# Side-chain changes in a nanobody designed against Hfq

Burying an apolar surface is favorable, but polar groups buried along with it need partners to replace the water they lose. The chosen site on Hfq, an RNA-binding protein from Armatimonadota, posed both problems. Its helices, strands and loops mixed leucines, prolines and aromatic rings with glutamine, histidine, lysine and backbone groups.

Target sequence: MNKSPLNLQDMFLNQVRKENIGVTIYLIGGVQLRGHVRGFDAFTILLESVGKPTQLVYKHAVTSIVPARPVPNFYSEVHRELSGEKLEREQQPASTTTSQS

Starting binder, a 119-residue nanobody (VHH): QVQLVESGGGLVQAGGSLRLSCGASGTFFEFLFMGWYRQASGKQRELVASIIFEFYRYYADSVKGRFTISRDNAKNTVYLQMNSLKPEDTAVYYCKAVVLTISAITEYWGQGTQVTVSS

All structures and binding effects were computed, and confirming them would take experiments. Residues are numbered sequentially along each chain, without an antibody numbering scheme. In each round, a script changed the baseline, meaning the best design up to that point, and the variant was compared with it.

## Round 1: S103→E

Predicted binding after S103→E was about the same. In CDR3, S103 had only grazed target L6 and Q9, and glutamate only grazed Q9. The position was probably exposed enough for the new charge to remain solvated. The starting design stayed the baseline.

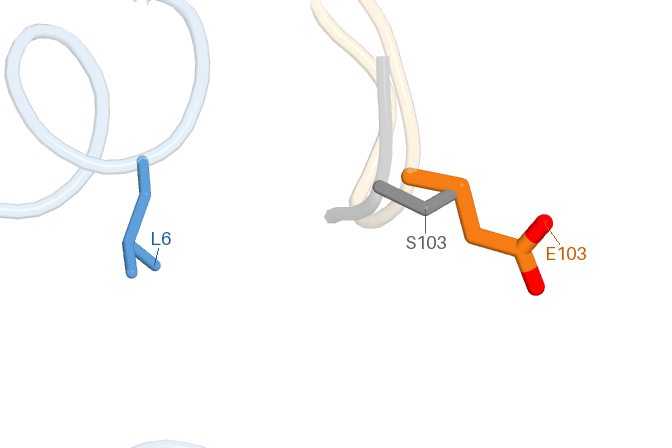
S103→E near target L6, with the old side chain in gray, the new one in orange and target residues in blue. Here and below, any dashes link polar atoms that lie close in one sampled model; a bond that most other predictions lack is treated as absent in the text.

## Round 2: I52→T

Within the binder, the I52→T change greatly decreased predicted affinity. I52, in CDR2, had packed against Y75, V78 and H79 on a target helix, whereas the variant could not be placed reliably. Threonine keeps the β-branch but is smaller and carries a hydroxyl, which probably suited this largely apolar patch poorly. I52 was retained.

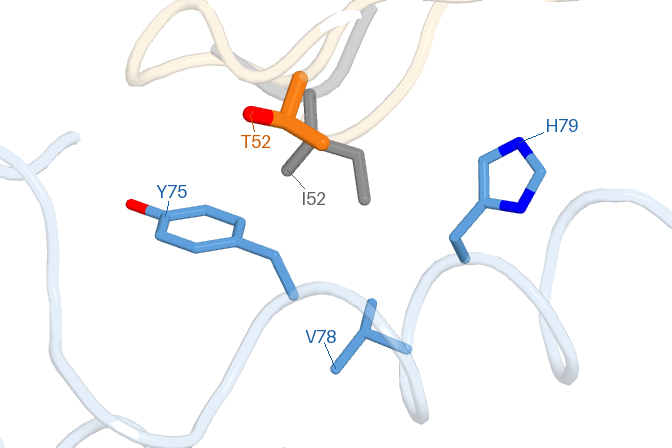
I52→T beside target Y75, V78 and H79, with the variant overlaid on the earlier design's pose.

## Round 3: E30→Y + S103→L

When E30→Y + S103→L was introduced, the complex was predicted to be tighter. In CDR1, E30 had rested on target Y26 and V66. Tyrosine kept the V66 contact and made a backbone hydrogen bond to target S64, while L103 merely brushed target P5. Elsewhere, binder F53 gained contact with target Y75, and binder T101 lost its backbone hydrogen bond to target Q9. Neither change could be credited separately, and both entered the baseline.

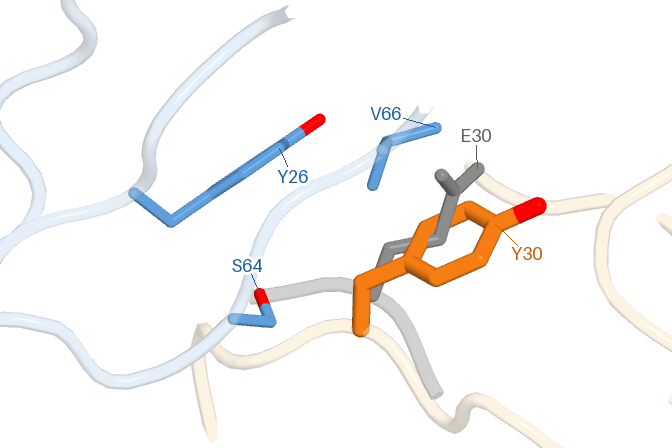
E30→Y with target Y26, S64 and V66.

## Round 4: Y30→K

Per the model, Y30→K probably enhanced recognition of the target. Lysine preserved the backbone hydrogen bond to target S64 and the packing on V66, and restored contact with Y26. Its flexible methylene chain may have lain across these strand residues more easily than a rigid ring, leaving the amine in water. K30 was carried forward.

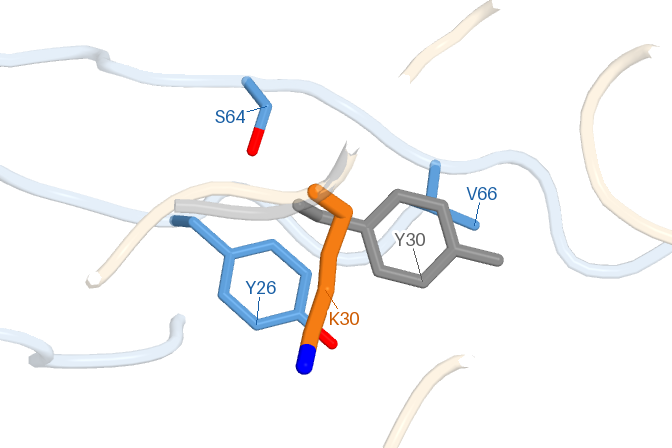
Y30→K with target Y26, S64 and V66.

## Round 5: I102→L

The I102→L variant's predicted engagement with the target likely intensified. In CDR3, I102 had packed only against target K59, whereas leucine also reached L13, I45 and V62. Binder F55 gained target Y75 and binder L103 gained K59, although binder I105 lost target P5. Because the two residues are isomers, shape was the likely cause: branching one carbon farther from the backbone appeared to carry leucine into an apolar pocket. L102 joined the baseline.

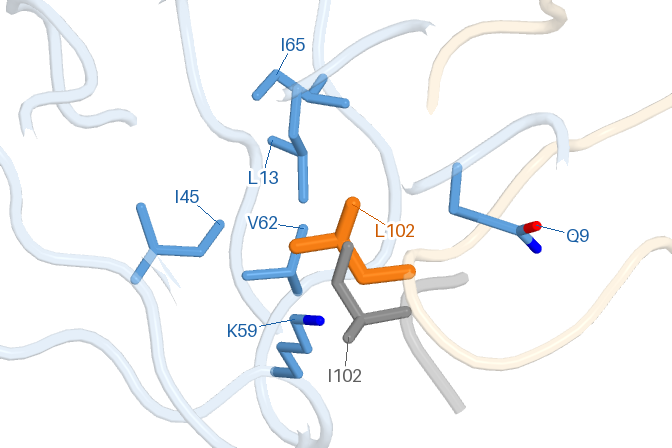
I102→L among target Q9, L13, I45, K59, V62 and I65.

## Round 6: K30→M

Predicted binding after K30→M was weaker. Methionine reproduced lysine's packing on target Y26 and V66 and its backbone hydrogen bond to S64, and binder F28 added a backbone hydrogen bond to target T63. The contacts therefore did not explain the loss. Lysine's charged tip may have mattered, although no salt bridge was seen. K30 was retained.

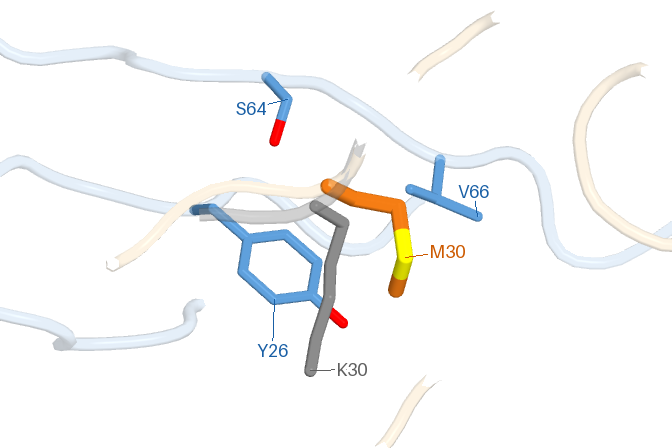
K30→M with target Y26, S64 and V66.

## Round 7: F53→W

Within the binder, the F53→W change increased predicted affinity. In CDR2, F53 had packed against target F12, V66, P67 and Y75. Tryptophan kept all of these and extended to F74. The larger indole probably covered this aromatic-rich surface more completely, and W53 was carried forward.

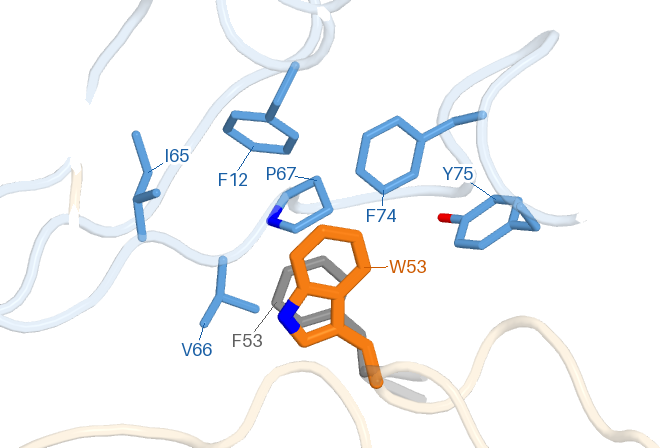
F53→W among target F12, I65, V66, P67, F74 and Y75.

## Round 8: F55→S + I105→L

When F55→S + I105→L was introduced, the predicted complex was much weaker. In CDR2, F55 had spanned target P67, R69, P70 and Y75, but serine reached only Y75. In CDR3, residue 105 left target L82 for P5 and L8. The binder shifted, making some new contacts but losing others, including the packing of its L32 on L82 and the hydrogen bond from its S50 to target H79. This round alone could not apportion the loss, and neither change was kept.

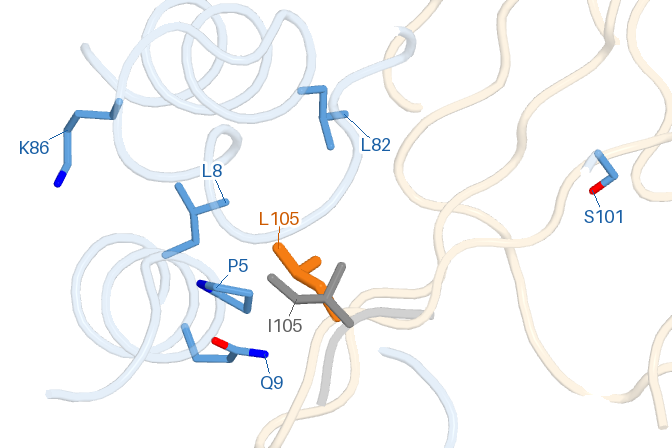
I105→L with target P5, L8, Q9, L82, K86 and S101.

## Round 9: F55→I + L102→I

Per the model, F55→I + L102→I probably impaired recognition severely. No dependable binding geometry emerged, so new contacts could not be assigned. The pair removed the ring lying on target P67, R69, P70 and Y75, and reversed the change that had reached target L13, I45 and V62. Both could have contributed, and the baseline stood.

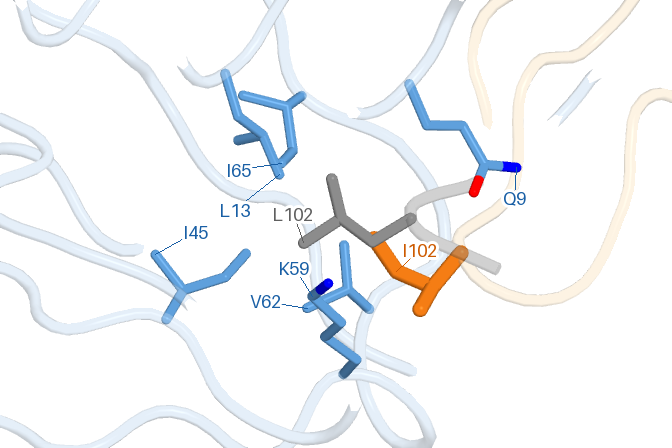
L102→I among target Q9, L13, I45, K59, V62 and I65.

## Round 10: V98→L

The V98→L variant's predicted engagement with the target likely faded sharply. Both side chains at this CDR3 position packed against target L82. With leucine, however, binder L32 lost its own contact with L82, and binder S50 lost its hydrogen bond to target H79. The extra carbon may have crowded a close fit and held the helix away from neighboring residues. V98 was retained.

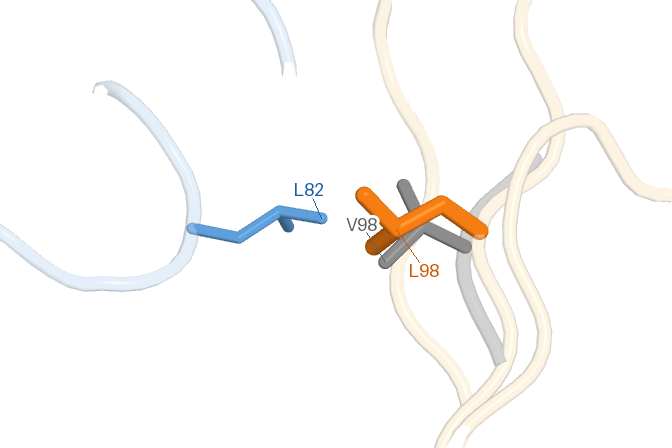
V98→L beside target L82.

## Round 11: Y58→N

Predicted binding after Y58→N was essentially unchanged. Tyrosine and asparagine at this CDR2 position both packed against target H79. The ring appeared dispensable, perhaps because binder F33, S50, I52 and Y56 also engaged that histidine. The baseline kept Y58.

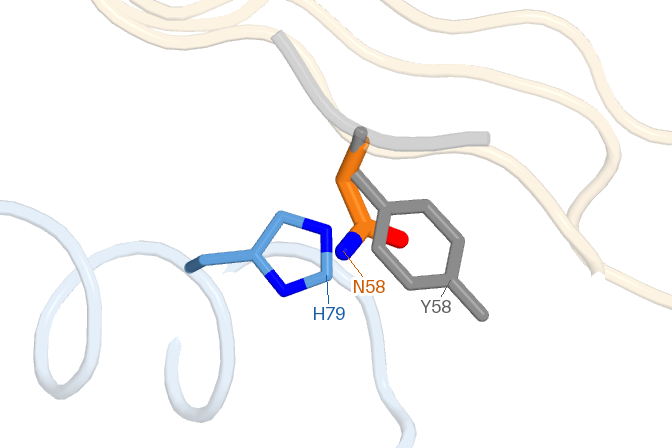
Y58→N beside target H79.

## Round 12: L102→N

Within the binder, the L102→N change decreased predicted affinity. Asparagine held on to target K59 but lost L13, I45 and V62. Binder F28 gained target G29, but the contacts of binder F55 with target Y75 and binder L103 with K59 disappeared. So did the backbone hydrogen bond from binder T101 to target Q9, which the baseline had regained. Asparagine branches like leucine, so the pocket seemed to need apolar character as well as shape. L102 was retained.

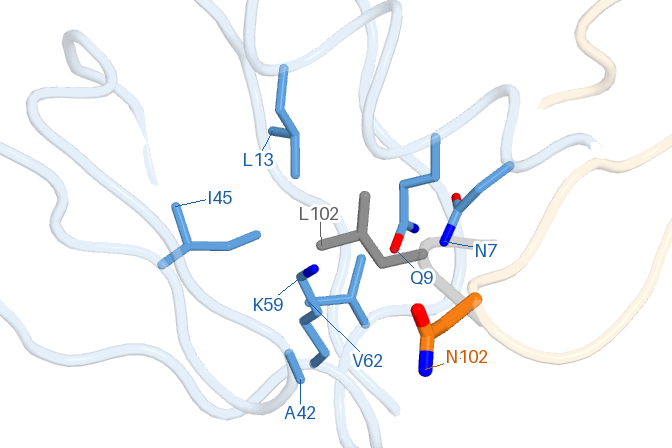
L102→N among target N7, Q9, L13, A42, I45, K59 and V62.

## Round 13: I105→G

When I105→G was introduced, the complex was predicted to be far weaker. Isoleucine had packed against target L82, whereas glycine made no lasting contact. New packing of binder F28 on target G29 and binder L100 on target F12 did not compensate. Glycine removed apolar surface and may also have loosened CDR3. I105 was retained.

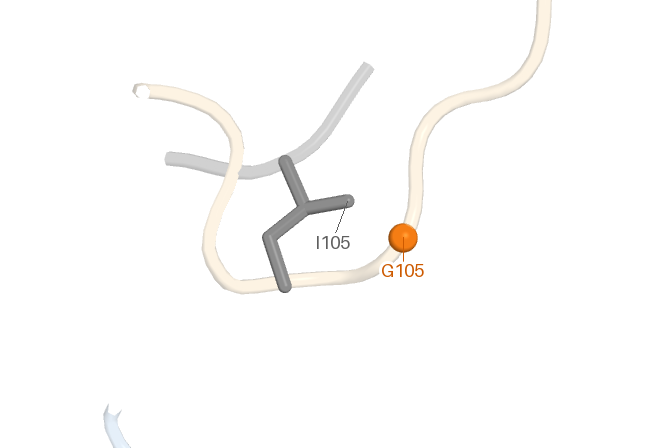
I105→G, with the old binder overlaid on the new pose and no target residue near enough to be drawn.

## Round 14: L32→W + F55→M

Per the model, L32→W + F55→M probably impaired recognition greatly. L32, in CDR1, had touched target L82, and F55 had covered target P67, R69, P70 and Y75. The variant had no credible placement on the target. Tryptophan may have been too bulky beside L82, or methionine a poor replacement for a flat ring, but the effects were not separated. Both changes were discarded.

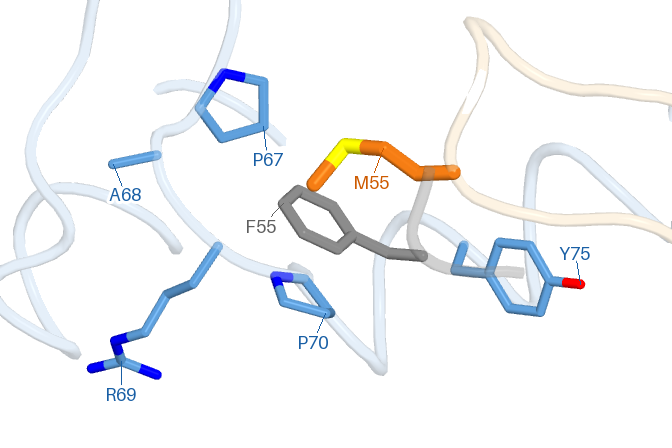
F55→M with target P67, A68, R69, P70 and Y75.

## Round 15: F33→S

The F33→S variant's predicted engagement with the target likely fell steeply. In CDR1, F33 had packed against target H79, L82 and S83, whereas serine only skimmed L82. The binder moved, its L32 left L82, and two hydrogen bonds were lost: binder S50 to H79, and framework Y37 to the S83 backbone. The ring probably seated the helix so that these bonds could form. F33 was retained.

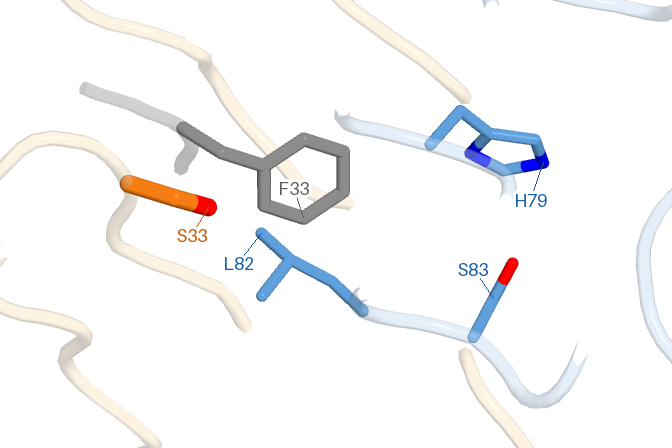
F33→S with target H79, L82 and S83.

## Round 16: I105→L

Predicted binding after I105→L was weaker. Leucine exchanged isoleucine's contact with target L82 for one with L8. Binder L102 gained target I65, while binder T101 lost target T63. As with glycine, the decline accompanied the loss of L82, suggesting that isoleucine's shape suited that contact. The drop was smaller than in round 8, implying that F55→S had added to the loss there. I105 was retained.

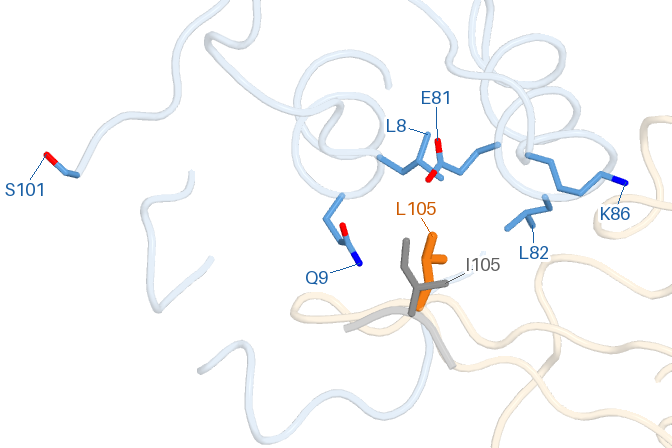
I105→L with target L8, Q9, E81, L82, K86 and S101.

## Round 17: F55→I

Within the binder, the F55→I change greatly decreased predicted affinity. Isoleucine still touched target P70 and Y75 but lost P67 and R69, and new contacts of binder L32 with target V78 and binder Y56 with target S76 did not offset this. Hydrophobicity alone seemed insufficient where a flat ring had spanned the proline-containing segment. This change by itself could have accounted for much of the loss in round 9. F55 was retained.

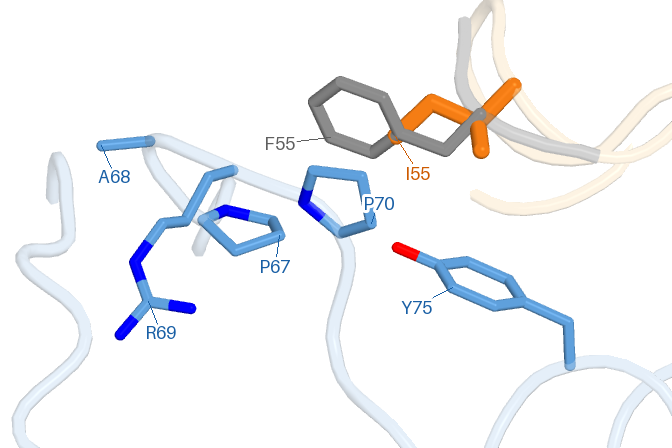
F55→I with target P67, A68, R69, P70 and Y75.

## The resulting design and the preferences of the site

The best design came from round 7 and carried E30→K + F53→W + I102→L + S103→L. It was predicted to bind far better than the starting nanobody, with moderate confidence in the modelled interface.

Final sequence: QVQLVESGGGLVQAGGSLRLSCGASGTFFKFLFMGWYRQASGKQRELVASIIWEFYRYYADSVKGRFTISRDNAKNTVYLQMNSLKPEDTAVYYCKAVVLTLLAITEYWGQGTQVTVSS

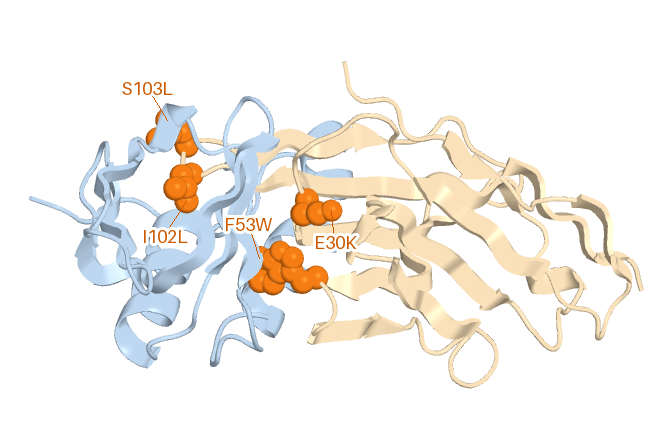
The whole final complex, with the target in pale blue, the binder in pale orange and the side chains that differ from the start as orange spheres.

Along the target helix from Y75 to S83, the predictions favored closely fitted apolar side chains: F33, I52, V98 and I105 on the binder. These lay alongside hydrogen bonds from binder Y37, S50 and K96. On the neighboring target surface of F12, P67, P70, F74 and Y75, they favored broad rings, with tryptophan at binder position 53 and phenylalanine at 55.

The pocket formed by target L13, I45, K59 and V62 was best served by leucine at binder position 102. Over target Y26 and V66, lysine at binder position 30 was preferred to tyrosine or methionine. Binder positions 58 and 103 appeared more tolerant, and the benefit of L103 was never isolated.

The predictions argued against small polar residues at binder positions 33, 52 and 102, extra bulk at 98, glycine at 105 and loss of the ring at 55. They also argued against treating leucine and isoleucine as interchangeable, since the modelled site preferred leucine at 102 and isoleucine at 105.